Researcher: The target is the DUF6673 domain-containing protein from Ethanoligenens harbinense: MEINGVTLDLDLDDMDKAEQVQKVIEGMQSKIEQVKETDDYVTGGRKVCRIVNDCFNQIFGTGTSEKIFEGMKLTPHIDAFVALGDAIKEQKEQQNAHMQSVCHKYSPNRTERRARKK

The starting nanobody, numbered sequentially along its chain, is: QVQLVESGGGSVQAGGSLRLSCAASGSTFLVVGVGWFRQAPGKEREGVAALRLSGGRTYYADSVKGRFTVSLDNAKNTVYLQMNSLKPEDTALYYCAALDITGFLSLSEEEYAYWGQGTQVTVSA

A model of the two together, with the target as the first chain:
Amino acid sequence: MEINGVTLDLDLDDMDKAEQVQKVIEGMQSKIEQVKETDDYVTGGRKVCRIVNDCFNQIFGTGTSEKIFEGMKLTPHIDAFVALGDAIKEQKEQQNAHMQSVCHKYSPNRTERRARKK
Amino acid sequence: QVQLVESGGGSVQAGGSLRLSCAASGSTFLVVGVGWFRQAPGKEREGVAALRLSGGRTYYADSVKGRFTVSLDNAKNTVYLQMNSLKPEDTALYYCAALDITGFLSLSEEEYAYWGQGTQVTVSA
Repeated sequence: MEINGVTLDLDLDDMDKAEQVQKVIEGMQSKIEQVKETDDYVTGGRKVCRIVNDCFNQIFGTGTSEKIFEGMKLTPHIDAFVALGDAIKEQKEQQNAHMQSVCHKYSPNRTERRARKK
Repeated sequence: QVQLVESGGGSVQAGGSLRLSCAASGSTFLVVGVGWFRQAPGKEREGVAALRLSGGRTYYADSVKGRFTVSLDNAKNTVYLQMNSLKPEDTALYYCAALDITGFLSLSEEEYAYWGQGTQVTVSA
């Protein structure tokens, strides 16, 4: 995937990586729920930027957030987190489609043996 | 907090068109998407269309694909639902809903944190 011109390697076919990413995302979402209760816009926005920075650094390695982001600009941080969530969802959907195709291949009946068009 | 106001509902004959608007105000800095939902009398509320505010990704219910279009006017901070080729089955109370950063873009109402009051759409045979 690519964010702000930076290429990031996200491979959720690795189940250890997938588990790590899930835990990082869940912990970050919990922290963002708490930010919604912050009345001060600048304080809340800065917290969001830090949470997103930590998320990217935990998933893609130390120093990643410094490559992607310029300072504490709120909108780029929010957009990047949304893009990450979309990429995670898309990879999981592709994996489900692949597994369904594999299962279909190994569980054909007579009427389905010729349904192997691509 | 985030406030959503729908407008543009009304009555039309089958085959007609309507354009719904969803205007957002308040502390919208965490809002990342908008969904349109509808509830016909005696039925459960169902997702119709959804739009991510950044990047323009959209989802549509199968029943409205090719007839409805969701779009964003950034200058006006407004999301539209263009409804063409309307059918009596489209008669419902239409809601817009806002997705915050903690939800995923979908047609599932559980993902949406903020809701408008709804605007009535009535399509006569």

Modeller: All structures and binding effects here are computed predictions, not measurements.

Researcher: What does T102P do in the binder's CDR3?

Modeller: Thr102 has no contacts to go by, since the starting design cannot be placed reliably on the target. The modelled interaction stays about the same, and the placement remains uncertain.

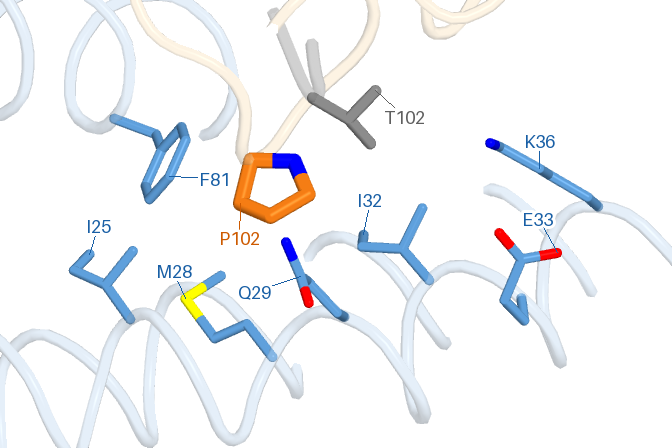
T102P, with the old side chain in gray, the new one in orange and target residues, including Gln29, Ile32 and Glu33, in blue. Throughout, dashed lines are the polar contacts of just the one model drawn; the text counts only contacts that most of the models share.

Researcher: Suppose the starting design takes R52D in CDR2, with D100R and L105I in CDR3.

Modeller: None has a known partner, and the modelled interaction gets weaker. Two charges are reversed, but without a dependable pose the cause is unclear.

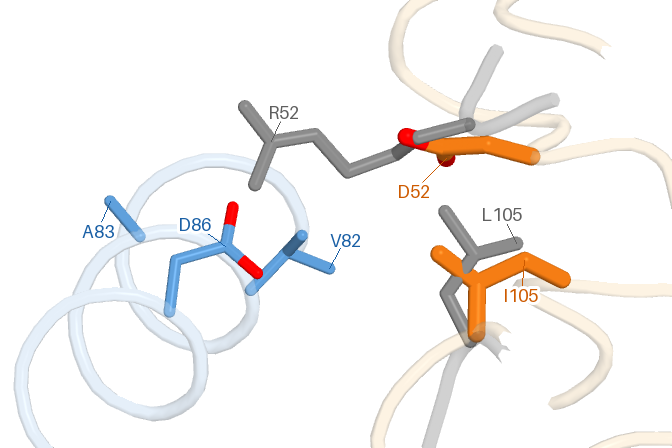
R52D and L105I, with target Val82, Ala83 and Asp86.

Researcher: And L30K and V32I in CDR1, with F104M in CDR3?

Modeller: The original contacts are again unknown. This variant weakens the modelled interaction and offers no reliable pose to explain why.

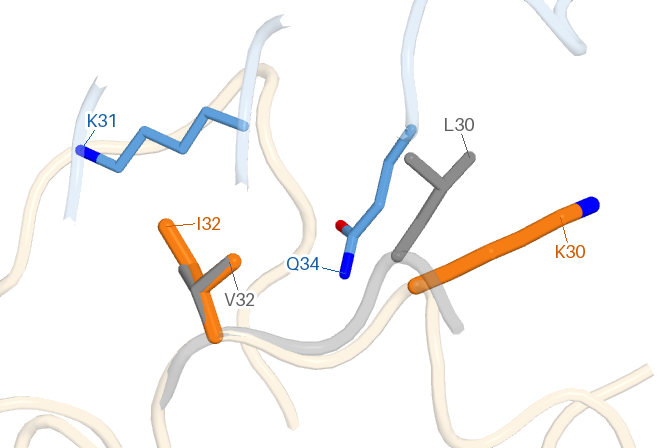
L30K and V32I, with the old binder superimposed on the new pose and target Lys31 and Gln34 drawn.

Researcher: What about R52V alone?

Modeller: Arg52 has no established partner, and the modelled interaction is essentially unchanged. With the binder still unplaced, that says little about this position.

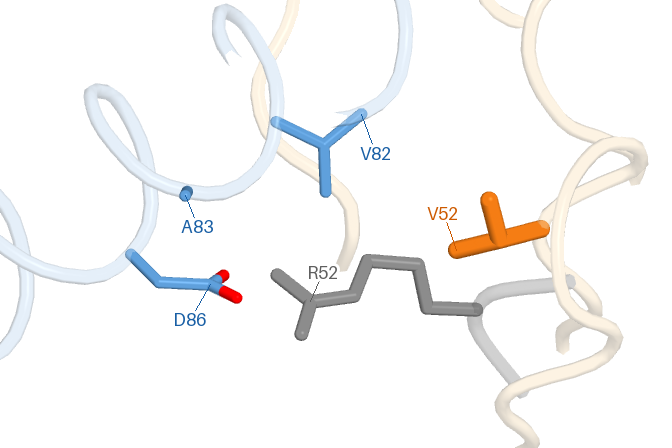
R52V, with target Val82, Ala83 and Asp86.

Researcher: How do V32L, S54F and F104M fare, one in each binding loop?

Modeller: From the same uncertain start, the modelled interaction gets weaker. No clear contacts emerge, so no single substitution can be blamed.

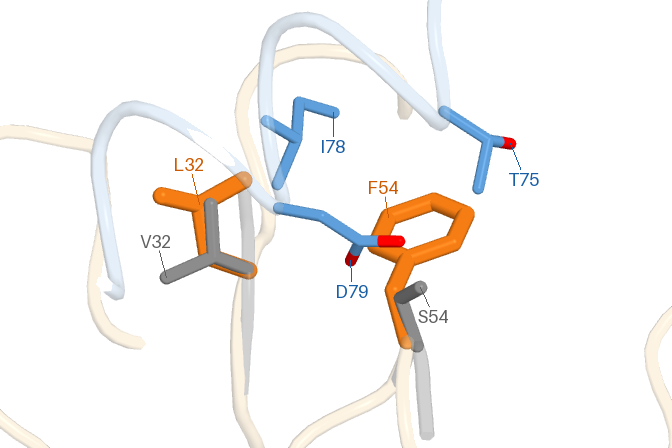
S54F and V32L, with the old binder superimposed on the new pose and target Thr75, Ile78 and Asp79 drawn.

Researcher: Does L30F change anything in CDR1?

Modeller: Leu30's contacts are undefined, and the modelled interaction holds roughly level. The aromatic ring does not settle the pose, so the starting design remains the running best.

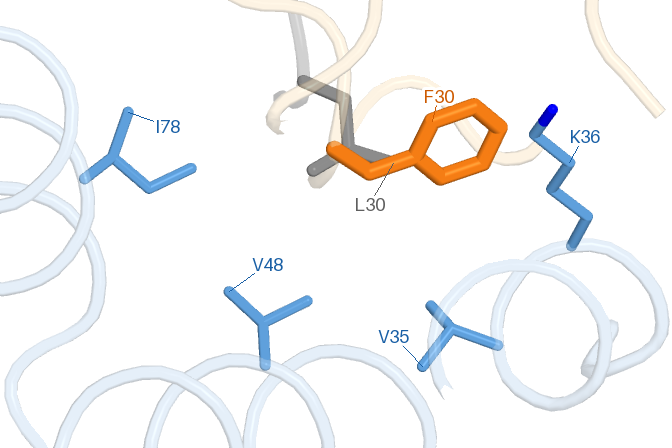
L30F, with target Val35, Lys36, Val48 and Ile78.

Researcher: What happens with S54R in CDR2?

Modeller: Ser54 has no assignable contacts. With arginine, the modelled interaction gets much stronger, and this variant becomes the running best. The binder now has a defined position, with Arg54 lying against target Thr75 and Asp79 and forming a salt bridge to the latter. Its long, positive side chain probably supplies an anchor that serine cannot.

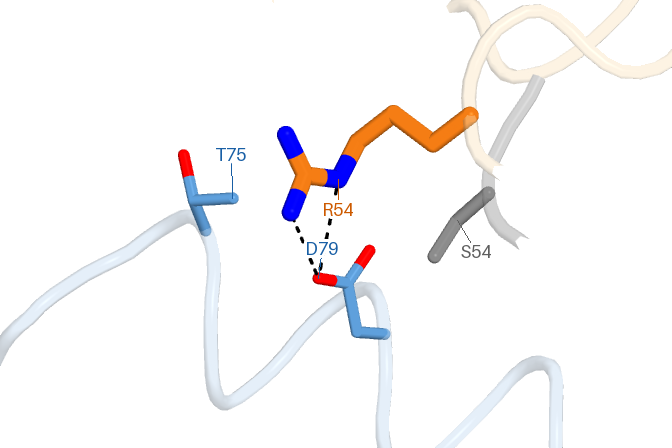
S54R, with target Thr75 and Asp79.

Researcher: On that background, what about L105F? The binder's Leu105 only grazes target Lys89.

Modeller: The modelled interaction gets stronger, so Phe105 is carried forward. Its backbone hydrogen-bonds to Lys89, and so does binder Tyr59. The backbone of binder Thr102 also bonds to target Gln29, while binder Phe104 meets target Ile88. The ring may help indirectly, by changing how CDR3 sits.

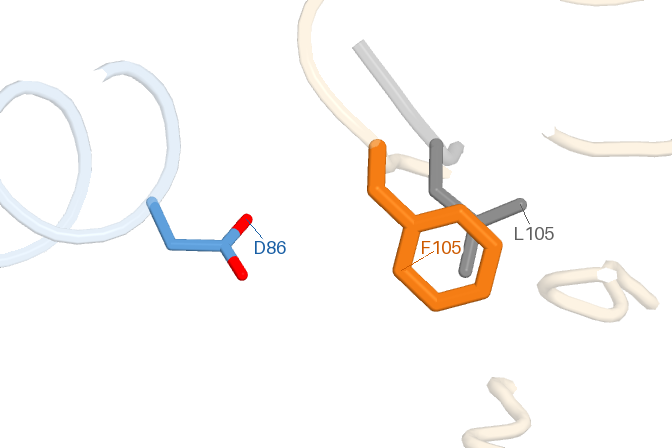
L105F, with target Asp86.

Researcher: Now take L30M, Y59N and I101L together. Binder Leu30 touches target Val48, Tyr59 has that bond to Lys89, and Ile101 in CDR3 rests against target Ile32, Ile78 and Phe81.

Modeller: Together they strengthen the modelled interaction, and all three join the running best. Met30 keeps Val48 and adds target Ile32, Val35 and Lys36. Leu101 keeps the same neighbours, while Asn59 has no lasting contact. Binder Asp100 no longer sits close to the like charge of target Glu33, though it loses packing against Lys36, as binder Thr102 does against Gln29. Better hydrophobic fit is plausible, but this variant alone cannot divide the credit.

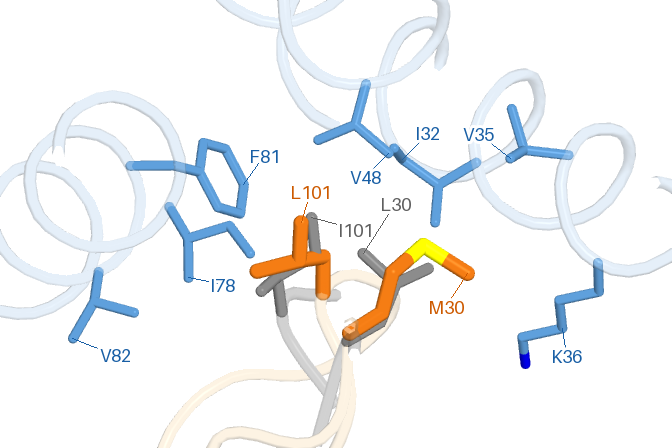
I101L and L30M, with target Ile32, Val35, Lys36, Val48, Ile78 and Phe81.

Researcher: What if L101I reverses just one of those? Leu101 sits against target Ile32, Ile78 and Phe81.

Modeller: The modelled interaction gets much weaker. Isoleucine touches the same residues, and binder Phe29 even gains target Val35, so the contacts do not explain it. Leucine matters in this background, perhaps because isoleucine branches closer to the backbone and fits the patch less comfortably.

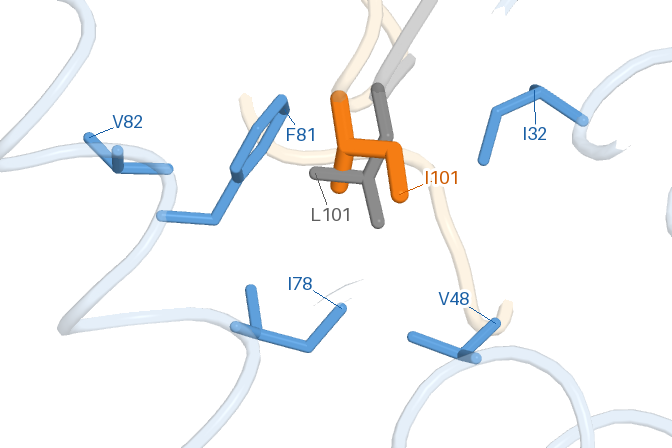
L101I, with target Ile32, Ile78 and Phe81.

Researcher: Consider F29Y, M30I and R52P on the running best. Binder Phe29 touches target Tyr41, Gly44 and Leu74, and Met30 covers Ile32, Val35, Lys36 and Val48. Binder Arg52 leans on target Val82 and forms a salt bridge with Asp86.

Modeller: A much weaker modelled interaction results. Tyr29 hydrogen-bonds to the target backbone at Val35 and Thr38, but leaves Leu74. Ile30 keeps only Ile32 and Lys36, Pro52 has no steady partner, and binder Arg57 also loses its salt bridge to Asp86. New hydrogen bonds from binder Gln1 and Ser27 apparently cannot offset these losses.

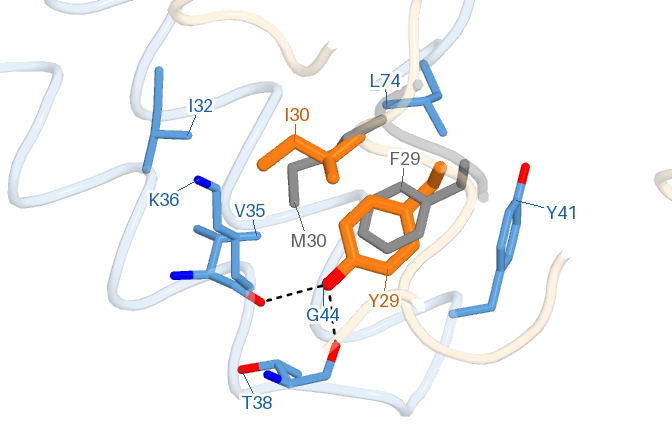
F29Y and M30I, with target Ile32, Val35, Lys36, Thr38, Tyr41 and Leu74.

Researcher: And R54E, where the binder's arginine contacts target Thr75 and pairs with Asp79?

Modeller: The modelled interaction becomes far weaker, and the pose turns uncertain. Glutamate would face Asp79 with a like charge, probably replacing attraction with repulsion.

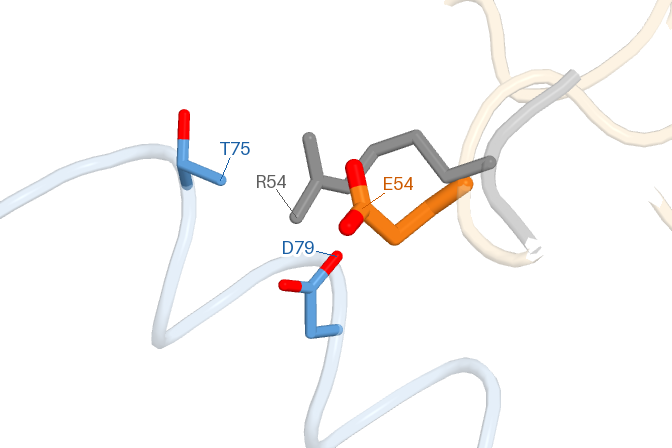
R54E, with target Thr75 and Asp79.

Researcher: How does L101H do, replacing the leucine beside target Ile32, Ile78 and Phe81?

Modeller: It greatly weakens the modelled interaction, leaving no trustworthy placement. A polar ring probably suits this oily patch poorly. Taken with isoleucine, it suggests that both shape and hydrophobicity count.

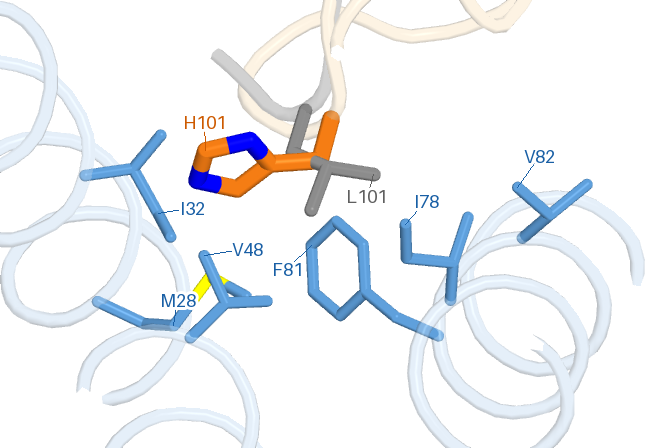
L101H superimposed on the earlier pose, with target Ile32, Ile78 and Phe81.

Researcher: What about V32A, R57H and D100P? Binder Val32 touches target Val82, Arg57 pairs with target Asp86 while lying near the positive Lys89, and Asp100 pairs with target Lys36.

Modeller: The modelled interaction gets far weaker, and the binder loses its defined position. Removing two salt-bridging side chains and shrinking a hydrophobic one could each contribute, but their effects cannot be separated.

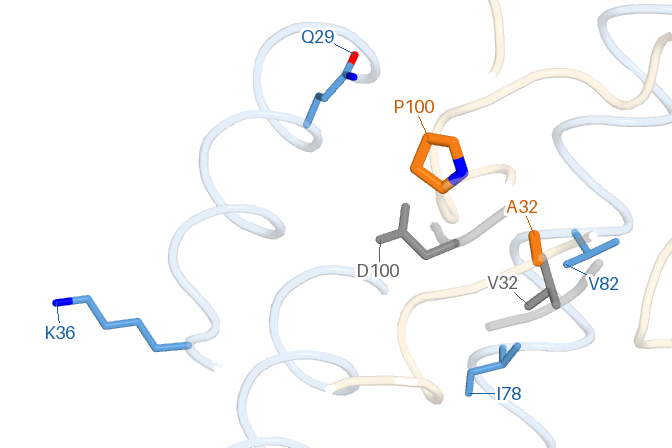
V32A and D100P, with target Gln29, Lys36, Ile78 and Val82.

Researcher: Take F29Y with R52I and S106N. Binder Phe29 meets target Tyr41, Gly44 and Leu74, Arg52 meets Val82 and Asp86, and Ser106 in CDR3 just brushes Lys89.

Modeller: Here the modelled interaction is much weaker. The pose shifts, with Tyr29 again trading Leu74 for new contacts, including bonds to the target backbone. Ile52 keeps Val82 but cannot form the salt bridge, and Asn106 still only brushes Lys89. Despite gains elsewhere, binder Met30 loses target Ile32 and Val48, and Leu101 loses Ile78. The lost charge pair and looser packing may both matter.

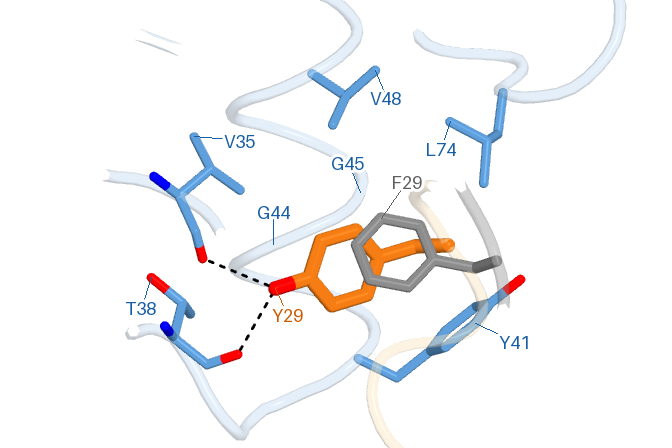
F29Y, with target Val35, Thr38, Tyr41, Gly44 and Leu74.

Researcher: What does R52P do by itself, given the arginine's contacts with target Val82 and Asp86?

Modeller: The modelled interaction weakens sharply. Proline keeps neither contact, binder Arg54 trades its packing against target Thr75 and Asp79 for Ile78, and Met30 loses target Val35. Arg52 seems important once the binder has a settled pose, though proline may also distort CDR2.

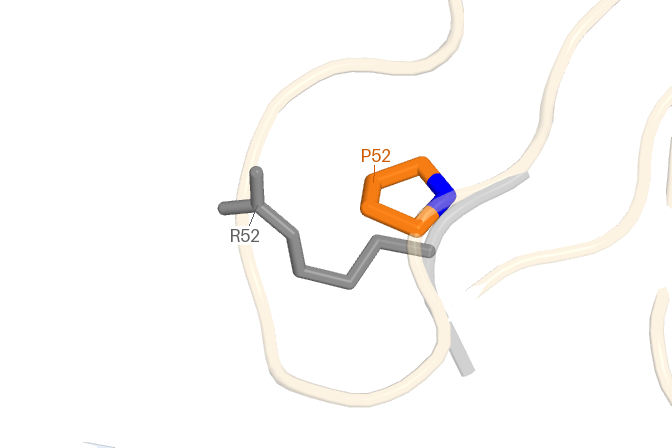
R52P, with the old binder superimposed on the new pose and no target residue near enough to draw.

Researcher: And T102V? Binder Thr102 touches target Ile32 and Glu33, and its backbone bonds to Gln29.

Modeller: This makes the modelled interaction much weaker. Valine contacts Gln29, Ile32 and Phe81, but the hydrogen bond and Glu33 contact disappear. Binder Arg54 also packs less against target Asp79, although other contacts form. Valine is about threonine's size, so the hydroxyl may help seat the loop along this partly polar edge.

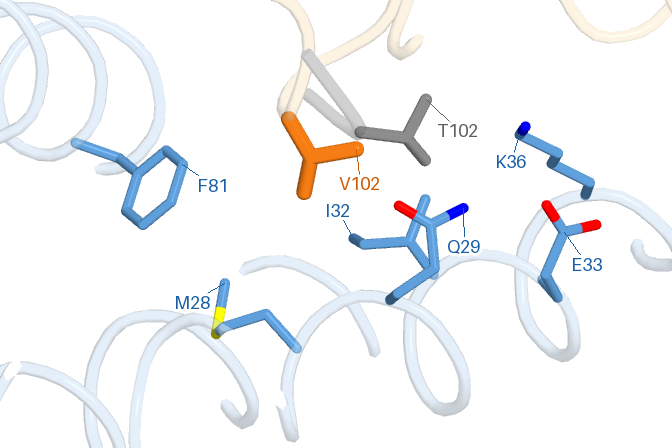
T102V, with target Gln29, Ile32, Glu33 and Phe81.

Researcher: What about M30S, where the binder's methionine spans target Ile32, Val35, Lys36 and Val48?

Modeller: The modelled interaction gets much weaker. Serine loses those contacts and only skims target Ile78, while binder Phe29 picks up Val35. A short, polar side chain probably leaves this largely hydrophobic surface unfilled.

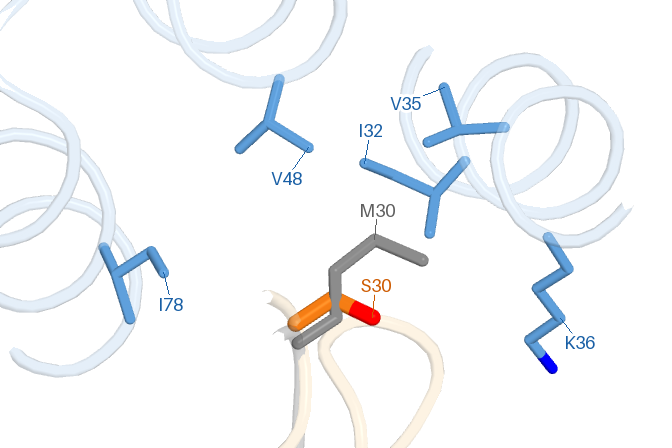
M30S, with target Ile32, Val35, Lys36, Val48 and Ile78.

Researcher: Which design is best overall?

Modeller: The one carrying L30M, S54R, Y59N, I101L and L105F. Its modelled interaction is far stronger than the starting design's, and its interface is confidently predicted: QVQLVESGGGSVQAGGSLRLSCAASGSTFMVVGVGWFRQAPGKEREGVAALRLRGGRTNYADSVKGRFTVSLDNAKNTVYLQMNSLKPEDTALYYCAALDLTGFFSLSEEEYAYWGQGTQVTVSA

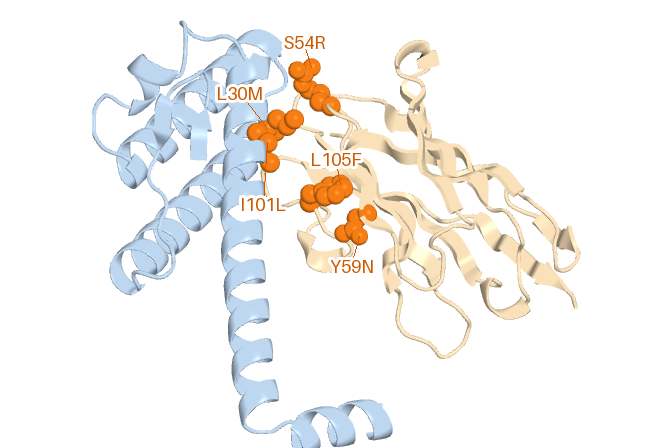
The final complex, with the target in pale blue, the binder in pale orange and side chains that differ from the start as orange spheres.

Researcher: What does this target want from a binder?

Modeller: The predictions favor hydrophobic side chains against its helices, with complementary charges around them. Binder Leu101 fits target Ile32, Ile78 and Phe81, while the long, flexible Met30 reaches Val35 and Val48. Binder Phe29, Val32 and Phe104 extend the packing, though none is varied alone.

Around that core, they favor binder Arg54 facing target Asp79 and Arg52 facing Asp86, with Thr102 and Phe105 in a CDR3 whose backbone bonds to target Gln29 and Lys89. Salt bridges from binder Arg57 to Asp86 and Asp100 to Lys36 are also present, but their individual worth is unresolved.

They disfavor a negative charge at binder position 54, proline at 52, serine at 30 and histidine at 101. Even close look-alikes, isoleucine at 101 and valine at 102, are predicted to cost a great deal in this interface.